# A two-helix minibinder against mannose-6-phosphate isomerase

The target is mannose-6-phosphate isomerase, or a part of it: MPIRIRPSTALPTLLALALAAGWAWREAVHAREAKPAVASSTVTLDEVAVSTYEDEGKPVGKIGLYFDGETELCSSLVTGRFVIDPGKSPHPPHVHPDEEILIVESGRGEIFVDGKTTRIGPGSVMFSAPNVPHNITSDGPEPVVFYFMKWLPKAAK

The starting design is a 65-residue minibinder: SEEEIRKLTEDFLKQLARDAEKLSRLFEKWEKSGDPKDFMAAMRQIGIIRAHFKQFFLELFDLLD

Here is the predicted structure of the unmutated complex.
Amino acid sequence: MPIRIRPSTALPTLLALALAAGWAWREAVHAREAKPAVASSTVTLDEVAVSTYEDEGKPVGKIGLYFDGETELCSSLVTGRFVIDPGKSPHPPHVHPDEEILIVESGRGEIFVDGKTTRIGPGSVMFSAPNVPHNITSDGPEPVVFYFMKWLPKAAK
Amino acid sequence: SEEEIRKLTEDFLKQLARDAEKLSRLFEKWEKSGDPKDFMAAMRQIGIIRAHFKQFFLELFDLLD
């Protein structure tokens, strides 16, 4: 099987493959072992455990999870609510294999998705396809509150 | 079954070869341009490769079940 990789980029390509494989292995093992199935249920905000969210050791907001586990159709479903501190972002643009929806409840800011930046406010919705770079940022002076849900379907047979 | 595992692995390896080739081209493009958009394209491809590895591992686990 010939692999057509240019010599000048062979090392960084191989390193990226090894890292991707190691991360994916850990993720796959944890997905098989760690989380109970999500039961059909309703969770109210009062029931959600809210914690401080940090980026590189600095607080940037608060997060609370409604659902975090396997479903009948998905190997992973995570649903939560995030409060971004004024002028901050949860993280720089990032990728993951899950599809994701964000729904803005309050505040104003920007969403970056697939190289495009859109100004957002209450009622804005983002969809992110697998592995598309995305993030959300608060403009201030108010926090941005949003719900997110991301899911990873079980493998097709 | 052993046949299903063999087929899964063959299909994955073909996909991985294509993925690696694309990543190499994206790294080269970024080296030449220095453009943040080219960097983001390479990062997206790394994410895709991670997703393909994870899906392969999960499917393999299911077949060994």
């Amino acid at each position: 099987m010939p692999i057509r990789i240019r010599p000048s980029t062979a090392l960084p390509t191989l390193l990226a493959l090894a890292l991707a494989a190691g991360w994916a292995w850990r993720e796959a093992v944890h997905a098989r072992e760690a989380k109970p199935a999500v039961a059909s249920s309703t969770v109210t905000l009062d029931e959600v455990a809210v914690s401080t969210y940090e980026d590189e050791g600095k607080p940037v907001g608060k997060i609370g999870l409604y659902f975090d586990g396997e479903t009948e159709l998905c190997s992973s479903l995570v649903t939560g609510r995030f409060v971004i501190d004024p002028g901050k972002s949860p993280h720089p643009p990032h990728v993951h294999p899950d599809e994701e929806i964000l729904i803005v409840e309050s505040g104003r800011g920007e969403i970056f998705v697939d190289g495009k930046t859109t100004r957002i406010g209450p009622g804005s919705v983002m969809f992110s396809a697998p592995n598309v770079p995305h993030n959300i940022t608060s403009d201030g002076p108010e926090p941005v509150v949003f719900y997110f849900m991301k899911w990873l379907p079980k493998a097709a047979k | 079954s052993e046949e299903e595992i063999r087929k899964l692995t063959e299909d994955f390896l073909k996909q991985l070869a294509r993925d690696a080739e694309k990543l190499s081209r994206l790294f080269e493009k970024w080296e030449k341009s220095g453009d943040p958009k080219d960097f983001m394209a390479a990062m997206r491809q790394i994410g895709i490769i991670r997703a393909h590895f994870k899906q392969f591992f999960l499917e393999l686990f299911d077949l060994l079940d």

Binder helix 1 lies along the target's N-terminal stretch, from Met1 to Leu17. Binder helix 2 follows the target helix from Ala16 to Arg32 and also reaches target loops around Val95, Pro133 and Ala155.

All structures and changes in binding here come from computation, not experiment. Each mutant is built on and compared with the current lead, initially the starting design, and its replacements are kept only where stated.

## The central helix and its flanks

The G47N+F53I change is predicted to be neutral for binding. Binder Asn47 only grazes target Val95, much as the glycine does. Binder Ile53 keeps the phenylalanine's contacts with target Ala20 and Ala21 and adds Ala24, suggesting that a branched hydrocarbon can also cover these small methyl groups.

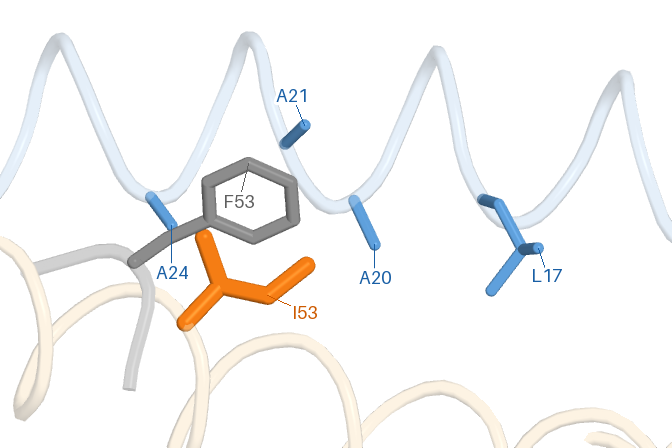
F53I near target Leu17, Ala20, Ala21 and Ala24, with the old side chain gray, the new one orange and target residues blue. Dashes in these pictures mark polar contacts in a single prediction; the text follows the consensus of the predictions, so the two can differ.

For S24E+F27M+I48K, the predicted outcome is a loss of affinity, with no reliable model of the complex. In the lead, binder Ser24 hydrogen-bonds to target Thr9, binder Phe27 covers target Thr9, Pro12 and Thr13, and binder Ile48 meets target Asn131. Adding charges and removing a ring could each disturb this fit.

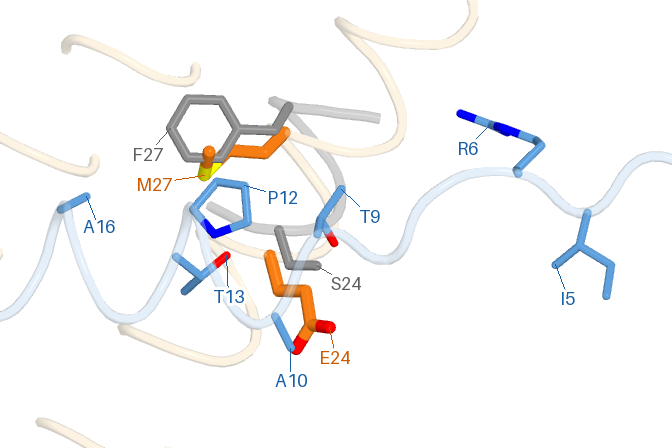
S24E+F27M beside target Ile5, Thr9, Pro12 and Thr13.

With G47A+A51S, the binder's modelled hold is tighter. Binder Ala47 only brushes target Pro93, but alanine generally steadies a helix better than glycine. Binder position 51 trades contact with target Pro97 for a serine hydrogen bond to the target Val95 backbone, while binder Arg50 loses its bond to that backbone. Either replacement could account for the gain, and both enter the current lead.

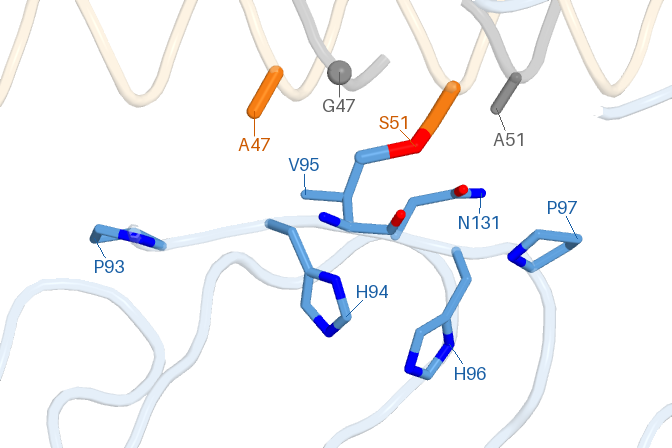
G47A+A51S beside target Pro93, Val95, Pro97 and Asn131.

The R44M+I48L change is computed to leave binding about the same. Binder Arg44 has no stable partner in this lead, and methionine only skims target Pro93 and Val95. Binder position 48 shifts from target Pro133 to Asn131, and binder Ser51 loses its hold on target Val95. Small gains and losses may cancel.

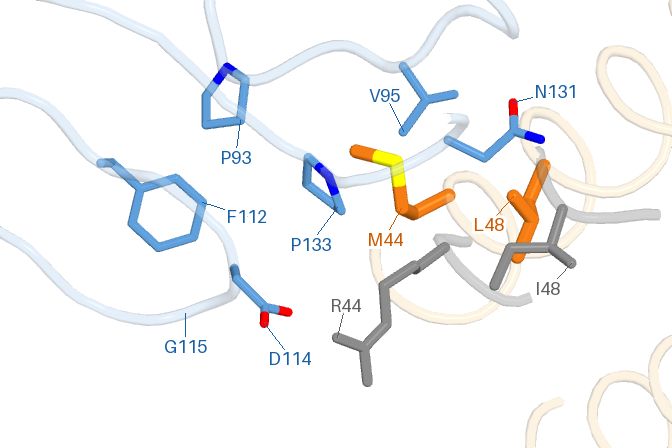
R44M+I48L among target Pro93, Val95, Asn131 and Pro133.

Mutant E28T+F57L+D65E has lower predicted affinity, and its placement is uncertain. In the lead, binder Glu28 and Asp65 form salt bridges with target Arg6 and Arg32, respectively, and binder Phe57 rests against target Ala24 and Trp25. Glu65 preserves the charge, but threonine cannot form a salt bridge and leucine offers the tryptophan less surface, so either might contribute.

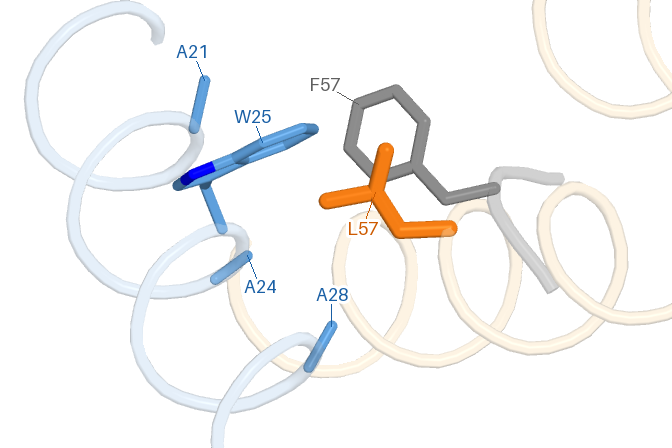
F57L near target Ala21, Ala24, Trp25 and Ala28.

## The surface around target Leu17 and Ala20

A20L+I48M+R50N makes the modelled hold much looser, leaving no dependable pose. The lead's Arg50 lies across target Ala20, Trp23 and Ala24 and pairs with target Glu27, and asparagine has neither the reach nor the charge to copy it. Larger or more flexible side chains at binder 20 and 48, facing target Leu17 and Pro133, may add to the loss.

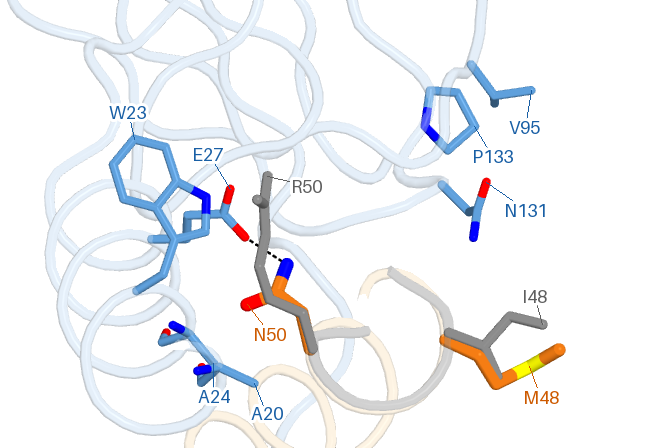
R50N+I48M with target Trp23, Glu27, Val95 and Pro133.

The A20V+S51Q change is predicted to hurt binding. Binder Val20 keeps target Leu17 and adds Ile3 and Ile5, yet binder Phe53 loses target Ala20. Binder Gln51 meets target Pro97 in place of the serine's hydrogen bond to Val95, and binder Ile48 leaves target Pro133. Extra bulk may be shifting the helices, outweighing the new contacts.

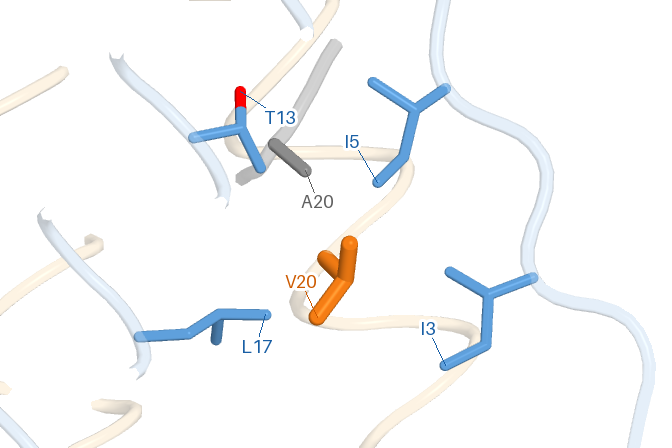
A20V among target Ile3, Ile5, Thr13 and Leu17.

For A20K+F53L, the prediction is a loss of affinity, without a trustworthy pose. Lysine puts a long, charged side chain where binder Ala20 meets hydrophobic target Leu17. Leucine removes the binder's ring over target Ala20 and Ala21. Since the Ile53 mutant fares about as well as its parent, the lysine is the likelier cause, though it is not tested alone.

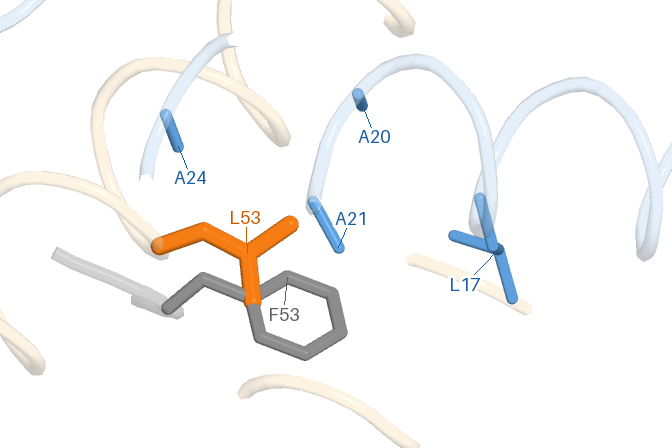
F53L facing target Leu17, Ala20, Ala21 and Ala24.

## Both ends of the target helix

With E28P+E31I+L58V, the computed hold is looser and the binding arrangement unresolved. Proline removes binder Glu28's salt bridge to target Arg6 and may distort helix 1. Binder Glu31 has only glancing contact with target Ser8 and Thr9 to lose, while valine may fall short of target Ala28, which binder Leu58 reaches.

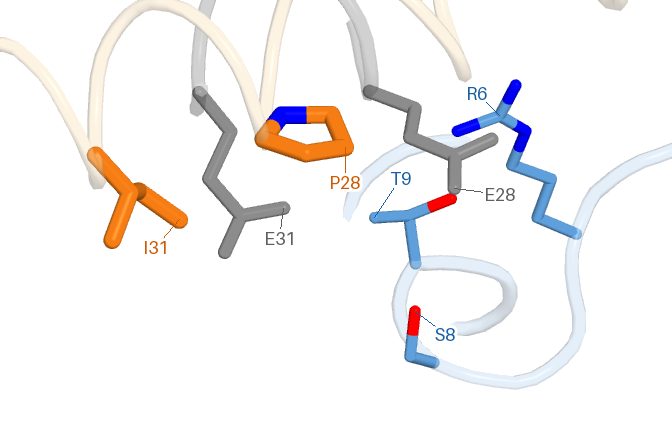
E28P+E31I near target Arg6, Ser8 and Thr9.

The L13M+R50Q+F61N change is expected to hurt binding badly, and no convincing complex emerges. Binder Leu13 hardly meets target Met1, so the other sites seem more telling. Glutamine lacks binder Arg50's charge for target Glu27, and small, polar asparagine is a poor substitute for binder Phe61 against target Trp25, Ala28, Val29 and Arg32.

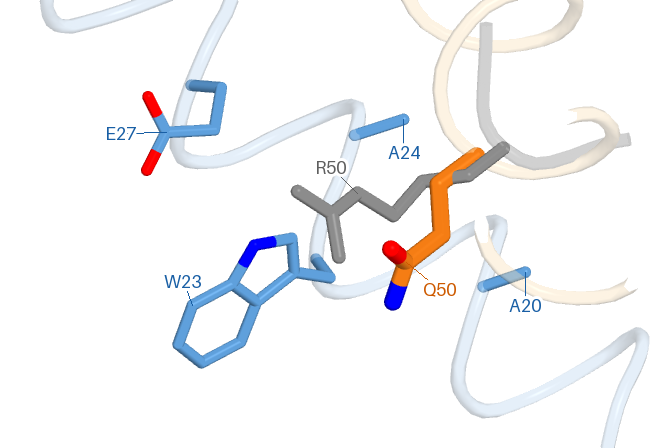
R50Q beside target Ala20, Trp23, Ala24 and Glu27.

Mutant R44K+I48M+F53W shows a large predicted loss of affinity and cannot be placed reliably. Lysine conserves the charge at binder 44, which has no lasting contact, and methionine replaces the isoleucine on target Pro133. Tryptophan may be too large where binder Phe53 meets target Ala20 and Ala21, although Met48 also appears in another mutant with a large predicted loss.

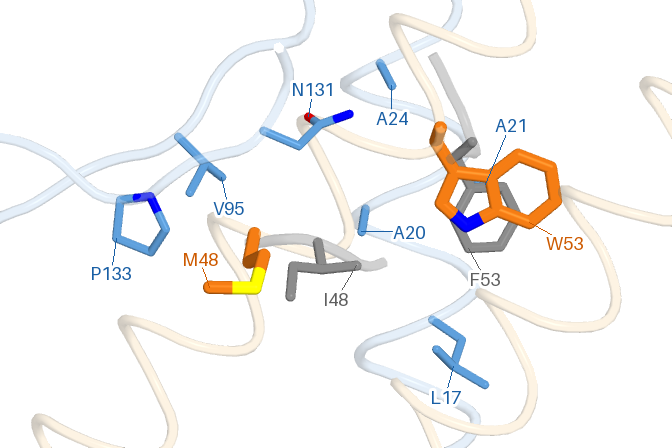
F53W+I48M near target Ala20, Ala21, Val95 and Pro133.

## The target's N-terminus and proline-bearing loops

L13F+E21D leaves the modelled hold neither tighter nor looser. Binder Phe13 grazes target Met1 just as leucine does. The shorter Asp21 of the binder retains only slight contact with target Arg4, while binder Phe57 picks up target Ala28. This edge of helix 1 seems to contribute little.

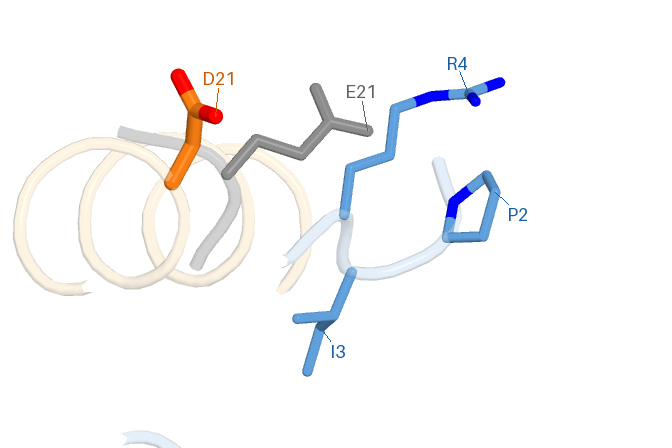
E21D beside target Pro2, Ile3 and Arg4.

The E4Y+R44M+K54L change is predicted to help binding greatly. Binder Leu54 keeps the lysine's contacts with target Glu27 and Ala28 and exchanges Ala24 for Pro97, bridging helix and loop. Binder Met44 settles against target Pro93 and Pro133, whose nonpolar rings suit it, while binder Tyr4, replacing a glutamate with no steady contact, just brushes target Ala156. The hydrogen bond to the target Val95 backbone passes from binder Ser51 back to Arg50.

Met44 brings no net predicted gain in the earlier mutant with Leu48, which hints at Leu54, but nothing isolates it. All three replacements join the current lead.

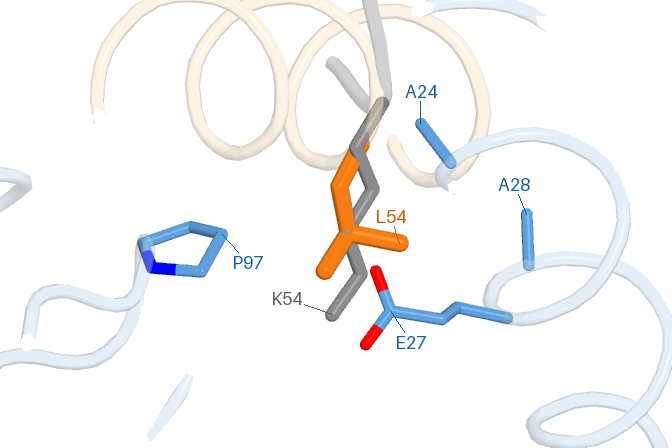
K54L among target Ala24, Glu27, Ala28 and Pro97.

## The patch around target Trp25 and Arg32

For L54K+F61Q, the predicted outcome is a steep loss of affinity, with no credible pose. Lysine returns a charge to the spot where binder Leu54 meets target Pro97, and glutamine removes the binder's ring from target Trp25, Ala28 and Arg32. Earlier leads dock with Lys54, so the loss of Phe61 probably contributes.

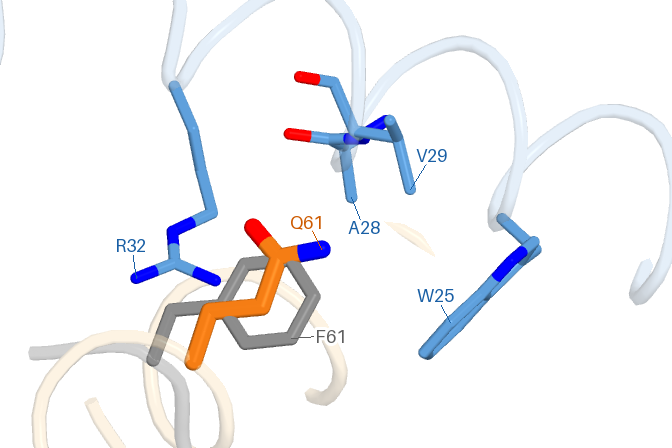
F61Q, laid onto the earlier design's pose, near target Trp25, Ala28, Val29 and Arg32.

With E28D+F57H+F61I, the computed hold is far looser and the docking uncertain. Binder Glu28 only skims target Thr9 in this lead, so shortening it probably matters least. Both binder phenylalanines contact target Trp25 and Ala28. Histidine is more polar and isoleucine lacks a flat face, suggesting that this patch prefers broad, nonpolar rings.

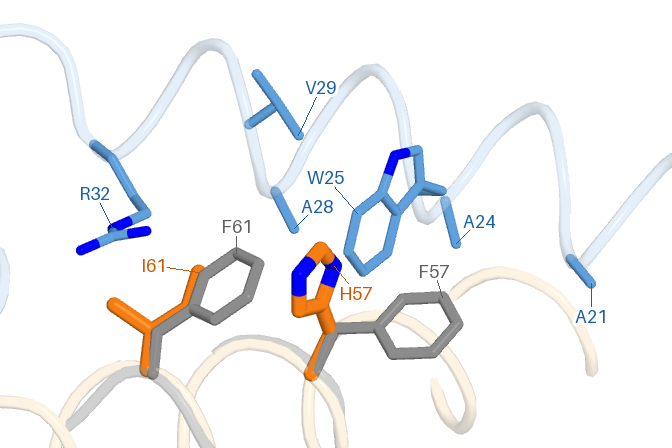
F57H+F61I, laid onto the earlier design's pose, beside target Ala24, Trp25, Ala28 and Arg32.

The S24Q+F53I+D62F change is predicted to hurt binding severely, and its pose remains unsettled. Glutamine may be too long to reproduce binder Ser24's hydrogen bond to target Thr9. Phenylalanine cannot make binder Asp62's bond to the target Ala155 backbone. Ile53, facing target Ala20 and Ala21, is tolerated in an earlier mutant, so the other replacements are more suspect.

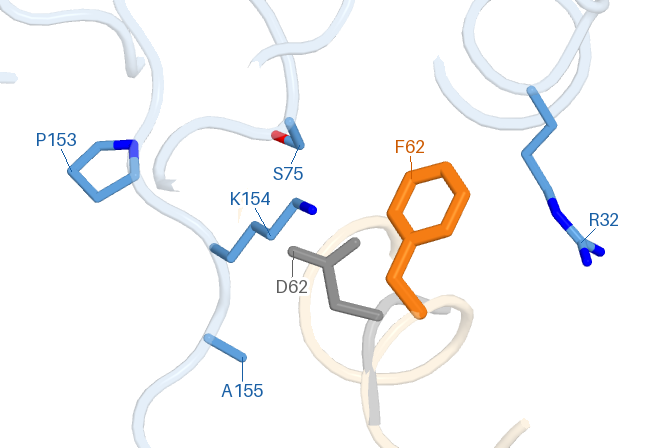
D62F, laid onto the earlier design's pose, near target Arg32, Pro153, Lys154 and Ala155.

## What the target wants

The best design carries E4Y+R44M+G47A+A51S+K54L and is predicted, with a confidently modelled interface, to bind far better than the start: SEEYIRKLTEDFLKQLARDAEKLSRLFEKWEKSGDPKDFMAAMMQIAIIRSHFLQFFLELFDLLD

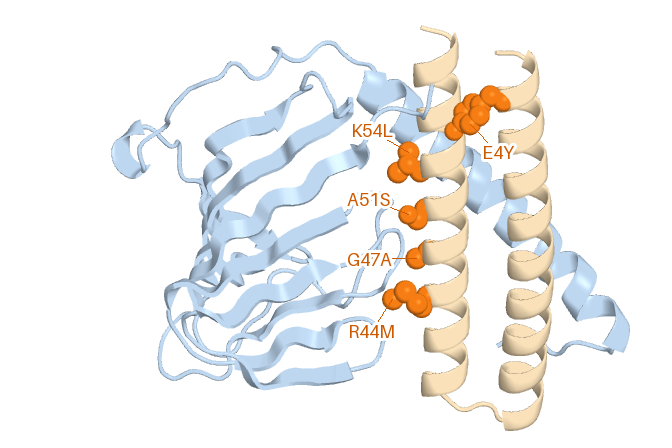
The final complex, with the target pale blue, the binder pale orange and side chains that differ from the start as orange spheres.

The predictions favor nonpolar cover along the target's alanine-rich helix: phenylalanine at binder 57 and 61 around target Trp25, and phenylalanine, or possibly isoleucine, at binder 53. They also favor binder Leu54 and Met44 against the target's loop prolines, with small residues at binder 47 and 51, although these replacements arrive in groups. On helix 1, the preferred design keeps Ala20 against target Leu17 and Phe27 over target Pro12.

The favored polar anchor is binder Arg50, which spans target Trp23, Glu27 and the Val95 backbone. Short polar side chains complete the modelled interface, with binder Ser24, Ser51, Asp62 and Asp65 meeting target Thr9, Asn131, Ala155 and Arg32, respectively.

With the caution that every mutant combines replacements, the predictions argue against enlarging binder Ala20 or Ser24, shortening and neutralizing Arg50, placing tryptophan at 53, or giving up the phenylalanines at 57 and 61.